# Substitutions in a minibinder against an archaeal Mrr domain protein

The target is a restriction endonuclease type IV Mrr domain-containing protein from a Thermoproteota archaeon.

Target sequence: MREKGLKLIAVDQFEKLVSGDLSSIHPELVDYLREVGAIRDNQFFRVRAAIALVRIGVSVERTAKLLDWKGFESLCEEILNCHGYVTTKHLRFSFEGKRYEIDILAKSNGLILSIDCKRWSRVRRSSLFEAALLQMERTEALSRAIPRLNKFVLAQGKTSLVPMVICWVPGGAGIYRGIPIVPLHSFNSYLTEFDPMDANISRIELPWRVEFRTSFLS

Starting binder: MSSGLSSSERREAIRFLMNIALAVLMTGSEEGAEDLEALVDEIERLSGMTKEEIRRRLRREVERIRRRR

Computed backbone of the complex, before any changes:
Amino acid sequence: MREKGLKLIAVDQFEKLVSGDLSSIHPELVDYLREVGAIRDNQFFRVRAAIALVRIGVSVERTAKLLDWKGFESLCEEILNCHGYVTTKHLRFSFEGKRYEIDILAKSNGLILSIDCKRWSRVRRSSLFEAALLQMERTEALSRAIPRLNKFVLAQGKTSLVPMVICWVPGGAGIYRGIPIVPLHSFNSYLTEFDPMDANISRIELPWRVEFRTSFLS
Amino acid sequence: MSSGLSSSERREAIRFLMNIALAVLMTGSEEGAEDLEALVDEIERLSGMTKEEIRRRLRREVERIRRRR
């Protein structure tokens, strides 16, 4: 009874929780958040709030919006770095009058992973399908833009450019139209077994060894 | 039974909280110590694993990620 009522209040007032505006939150929800340590001395502790909201049945998709997405990207980057990838975040570029941003590029030898990080998963597979196709679009645009971008140095050799989606919140996982959708909890293991020559994954072959210009590595 | 979570929602919640706990451990902030304790408490409640087992799994995952080759 209390949990169901608290859930309804939390969903109704959810945008106030995301913004941290506690001034008009229903007293019953404030009492609950104080009980669990999410509110202390007028400070809002977002991890504690996330725990509290999950406990009363607020969806993980909604609850994930309380958390700082920089932490998610940083964890993904650290996992990649531990597997020997050199990474860069938030690559912005233009191609044919359209602007693009890629969350993480990860390079190891002749392989570049072009990664989109989804902090909250749309649990429906159609939403993950859309995310995968959009990442393929960004990766195709990058492949055509690379020779014109001063962030890259082109040398003799080859590069495989692989689009990928990482999901913070568990949802549909697998390969969708050749594009890997990898949950965060599986990402370390996935990289351990990753084969860039797998016939089931999409890749764009570039006729150069692509390097990150050293001024962009720091 | 009063939580209102289905079996799949419960599994999702456990994985979600474990991911947060992993992020807290790998970022290493001092604020994270209290958060980790609260996360472990809730994962125990949802999963039935002991706190010791939860911490062990988290530590092993951090070690697997950070292992040098």

All structures and the effects of all substitutions are inferred from computed models, not measured.

## 1. R64S and R68Y

With R64S and R68Y, the binder is predicted to grip the target more tightly. In binder helix 3, Arg64 hydrogen-bonds to target Ser189, whereas Ser64 bonds to Asn188. In the adjoining loop, Arg68 has no stable partner, but Tyr68 lies against target His83 and Thr192 and hydrogen-bonds to the latter. Either substitution could be responsible, and both enter the working design.

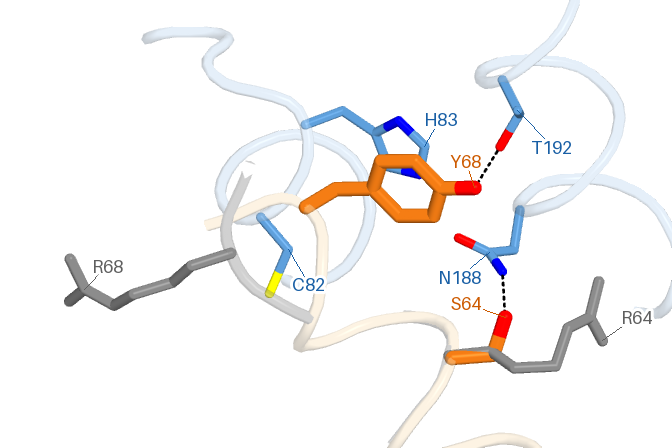
R64S and R68Y near target His83, Asn188 and Thr192, with the old binder laid onto the new pose, old side chains gray, new ones orange and target residues blue. Dashes in these pictures mark polar contacts in a single prediction; some don't hold up in repeat predictions, and the text doesn't count them.

## 2. E12R and D35E

If the binder takes on E12R and D35E, its engagement will likely be preserved. In helix 1, Glu12 only grazes target Val60 and Pro170, while Arg12 pairs with Glu61 and hydrogen-bonds to the Pro170 backbone. Glu35, in helix 2, rests on target Val47 as aspartate does. Binder Arg69 gains a salt bridge to target Glu78, and binder Ala38 leaves target Arg48. Neither substitution is kept.

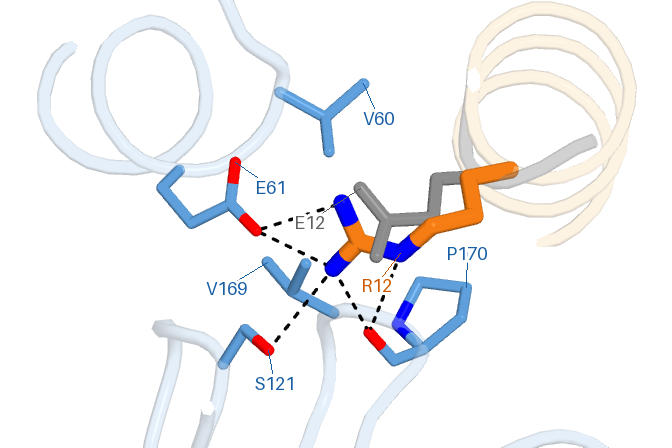
E12R beside target Val60, Glu61 and Pro170.

## 3. E42I

In the modelled complex, the E42I mutant binds far less favorably than the working design. Glu42, in binder helix 2, lies against target Ile51 and Arg55 and forms a salt bridge with the arginine. Isoleucine cannot pair with that charge, which may explain the loss, but the mutant's placement is too uncertain to read contacts from. Glu42 stays.

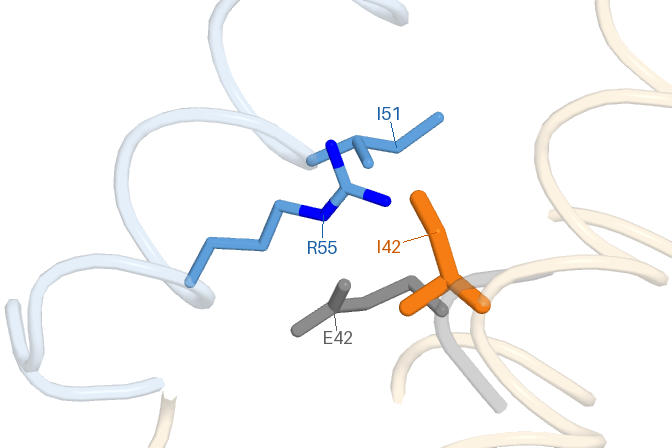
E42I with target Ile51 and Arg55.

## 4. D35N

D35N is predicted to bind much like the working design. Asparagine touches target Val47 just as aspartate does, suggesting that the charge matters little here. Binder Ile20 loses Val47, and the bridge from binder Arg69 to target Glu78 appears again. The mutant is set aside.

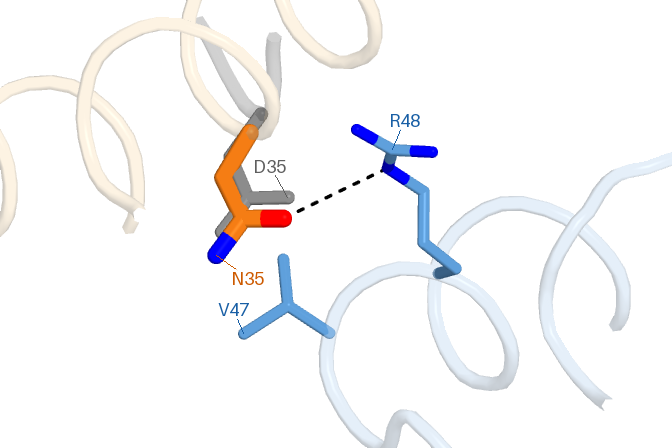
D35N near target Val47 and Arg48.

## 5. E42D

If the binder takes on E42D, its predicted engagement is severely impaired. Aspartate still touches target Ile51 and Arg55 but makes no salt bridge, and binder Ile20 and Leu39 both lose target Val47. Taken with the isoleucine mutant, this suggests that the position needs both the charge and the reach of glutamate, which is retained.

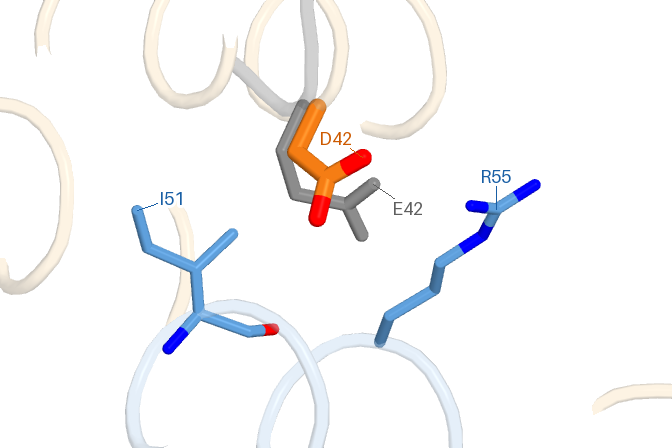
E42D with target Ile51 and Arg55.

## 6. I65F

The modelled I65F mutant binds much less favorably and is dropped. In binder helix 3, phenylalanine meets the same target residues as isoleucine: Ile79, Cys82 and Asn188. The losses lie elsewhere. Binder Asn19 gives up its hydrogen bond to the target Trp168 backbone, while binder Leu22 and Ala38 leave target Leu75 and Arg48, respectively. The bulkier ring may be prying the binder out of position.

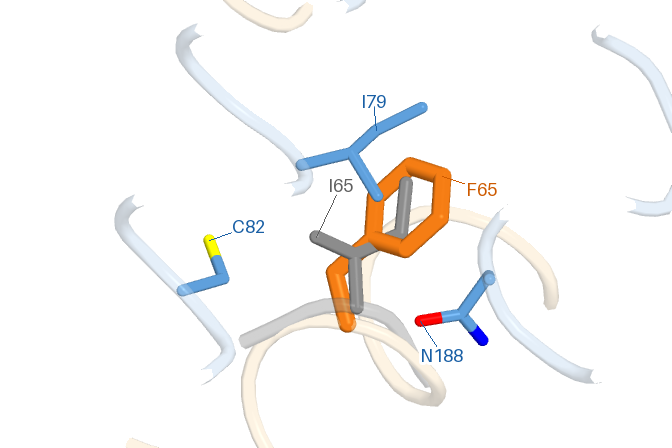
I65F against target Ile79, Cys82 and Asn188.

## 7. L39V

L39V leaves predicted binding about where it was. Leu39, in binder helix 2, spans target Val47 and Ile51, while the shorter valine reaches only Ile51. Binder Ile20 also loses target Val47 and Trp168, and binder Met26 loses target Glu78. The contacts do not explain why this costs so little. Leucine remains.

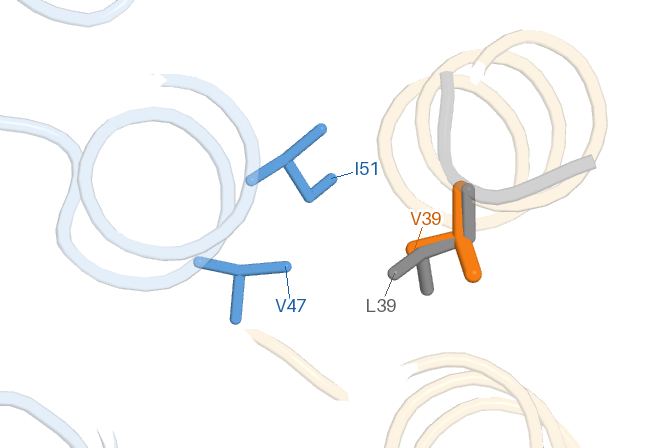
L39V near target Val47 and Ile51.

## 8. L17T and I20M

With L17T and I20M in helix 1, the binder's engagement will likely be greatly impaired. Leu17 brushes target Ile51, whereas Thr17 has no lasting contact. Met20 keeps Ile20's contacts with target Leu67 and Trp168 but loses Val47. Elsewhere, binder Glu12 settles on target Val60, and binder Glu42 stops packing against target Arg55. A smaller polar residue and a more flexible one may fit this hydrophobic surface poorly, though their effects cannot be separated. Both are discarded.

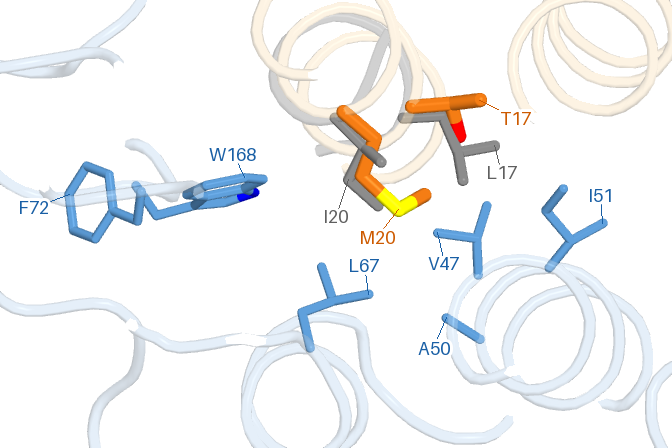
L17T and I20M near target Val47, Ile51, Leu67 and Trp168.

## 9. L22Q and A23F

In the model, the mutant carrying L22Q and A23F binds less favorably. Leu22 and Ala23, in binder helix 1, both rest on target Leu75. Polar Gln22 merely skims target Ile79, while Phe23 covers Gly71 and Leu75. Binder Asn19 loses target Trp168 and Leu184, and binder Ala38 loses target Arg48. Lost hydrophobic contact or crowding by the ring could be the cause, and neither substitution is kept.

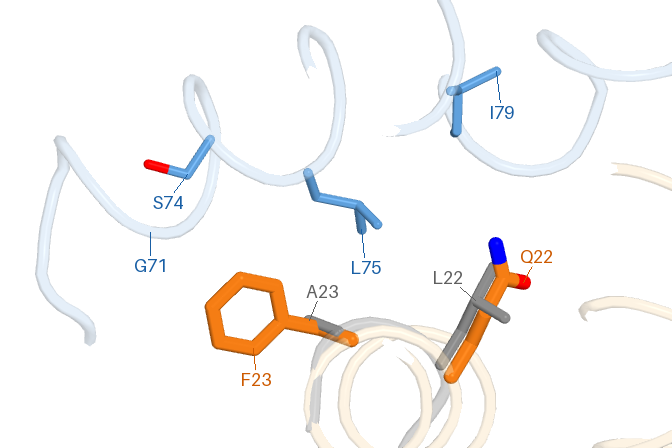
L22Q and A23F near target Gly71, Leu75 and Ile79.

## 10. L46M

L46M is expected to bind about as well as the working design. Leu46, in binder helix 2, hardly reaches target Val54, and the longer methionine makes fuller contact. Binder Arg69 again pairs with target Glu78. These additions bring no clear benefit, so leucine stays.

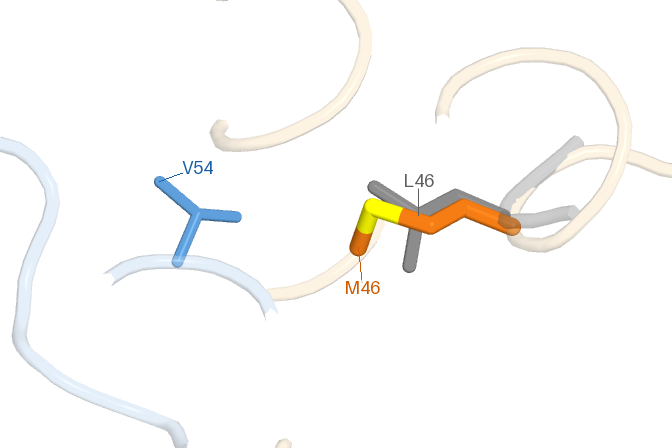
L46M beside target Val54.

## 11. T27V

If the binder takes on T27V, its engagement will likely be enhanced. Thr27, in helix 1, touches target Ser74 and Leu75, and valine keeps only Ser74. Binder Glu30 gains a hydrogen bond to the target Arg46 backbone, and binder Arg69 bridges to target Glu78, although that bridge has already appeared without benefit. Swapping a hydroxyl for a methyl may make this position easier to bury, but the contacts do not settle it. T27V joins the working design.

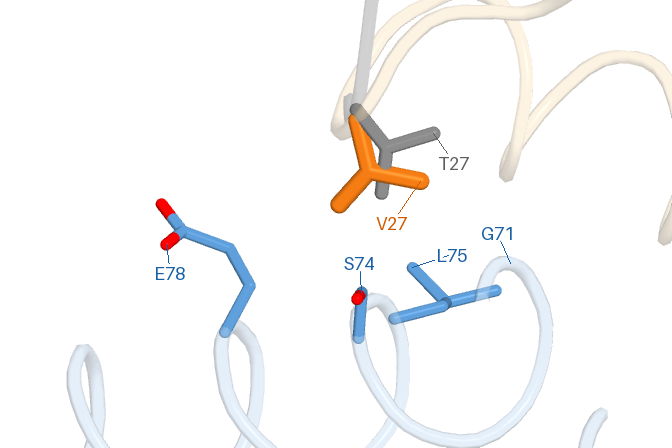
T27V near target Ser74, Leu75 and Glu78.

## 12. S29Y and E31N

The modelled mutant with S29Y and E31N binds about as favorably as the working design. Both sit in the loop after binder helix 1. Ser29 has no regular partner, whereas Tyr29 contacts target Val47, Asp68 and Gly71 and hydrogen-bonds to the Asp68 backbone. Asn31 keeps target Phe45 but forfeits Glu31's salt bridges to Arg40 and Arg48. Among other shifts, binder Glu34 picks up Arg40, and binder Glu30 trades its bond to target Arg46 for contact with Val47. Gains and losses may cancel, and the pair is not adopted.

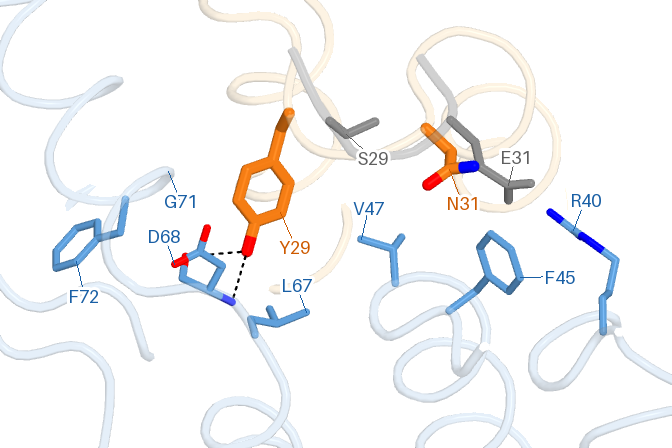
S29Y and E31N near target Arg40, Phe45, Val47, Asp68 and Gly71.

## 13. D35N

D35N, now alongside Val27, is again predicted to leave binding essentially unchanged. Asparagine preserves aspartate's contact with target Val47, while binder Leu39 loses Val47 and binder Glu30 loses its bond to target Arg46. Position 35 seems tolerant of similar side chains, and aspartate stays.

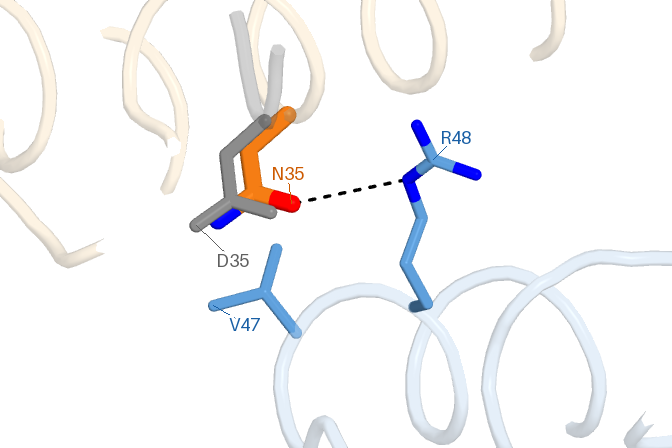
D35N beside target Val47 and Arg48.

## 14. S3A and E12R

With S3A and E12R, the binder's engagement will likely be preserved. Near the binder's N-terminus, serine and alanine alike only graze target Glu3. Arg12 replaces Glu12's light touch on target Val60 with the Glu61 salt bridge and the Pro170 backbone bond, while binder Glu30 loses target Arg46. Neither substitution is carried forward.

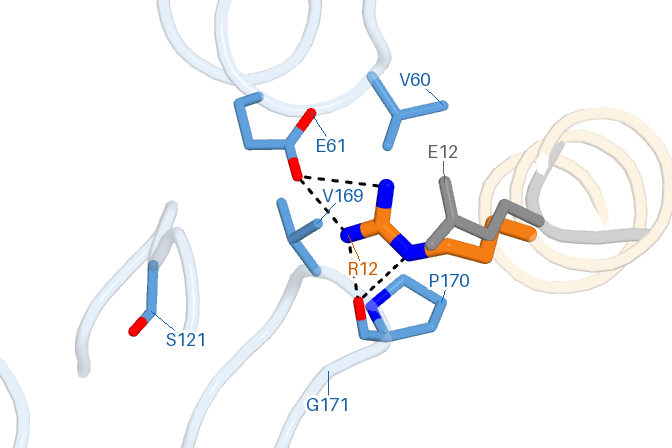
E12R near target Val60, Glu61 and Pro170.

## 15. E12R

In the modelled complex, E12R alone binds about as favorably as the working design. Unlike glutamate, arginine again bonds to target Glu61 and Pro170, and binder Glu30 again loses target Arg46. The new bonds may only repay the cost of ordering a long side chain and stripping its water. Glu12 remains.

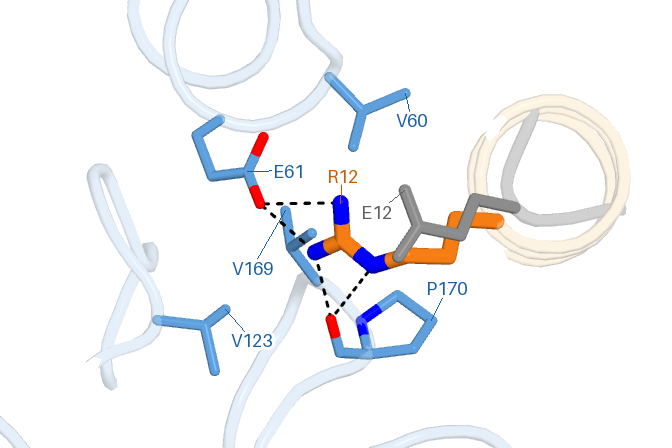
E12R with target Val60, Glu61 and Pro170.

## What the target wants from a binder

The best design carries T27V, R64S and R68Y. It is predicted to bind better than the starting binder, with a confidently modelled interface.

Final binder: MSSGLSSSERREAIRFLMNIALAVLMVGSEEGAEDLEALVDEIERLSGMTKEEIRRRLRREVESIRRYR

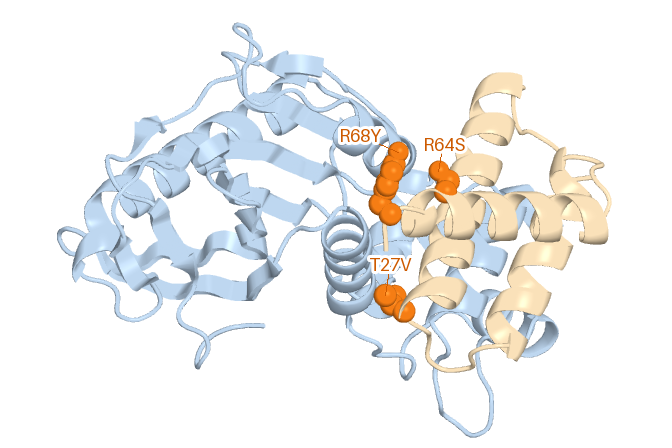
The final complex, with the target pale blue, the binder pale orange and the side chains that differ from the start as orange spheres.

The predictions favor a largely hydrophobic face on binder helix 1. Phe16, never varied, sits among target Val54, Val60, Leu67 and Trp168. Ile20 covers Val47, Leu67 and Trp168, and Leu22 and Met26 cover Leu75. Binder Asn19 adds a hydrogen bond to the Trp168 backbone, and both mutants that lose it fare worse. Position 27 prefers valine to threonine.

In helix 2, the models favor glutamate at 42, long enough to pair with target Arg55. In helix 3, they favor isoleucine at 65 against target Ile79 and Cys82, and the combination of Ser64 with Tyr68 just beyond the helix.

The substitutions to avoid, on these predictions, are a shorter or nonpolar residue at 42, phenylalanine at 65, and the pairs L17T with I20M and L22Q with A23F. Binder positions 12, 35, 39 and 46 accept the replacements tried, but added contacts at 12 and 46 bring no clear gain in predicted binding.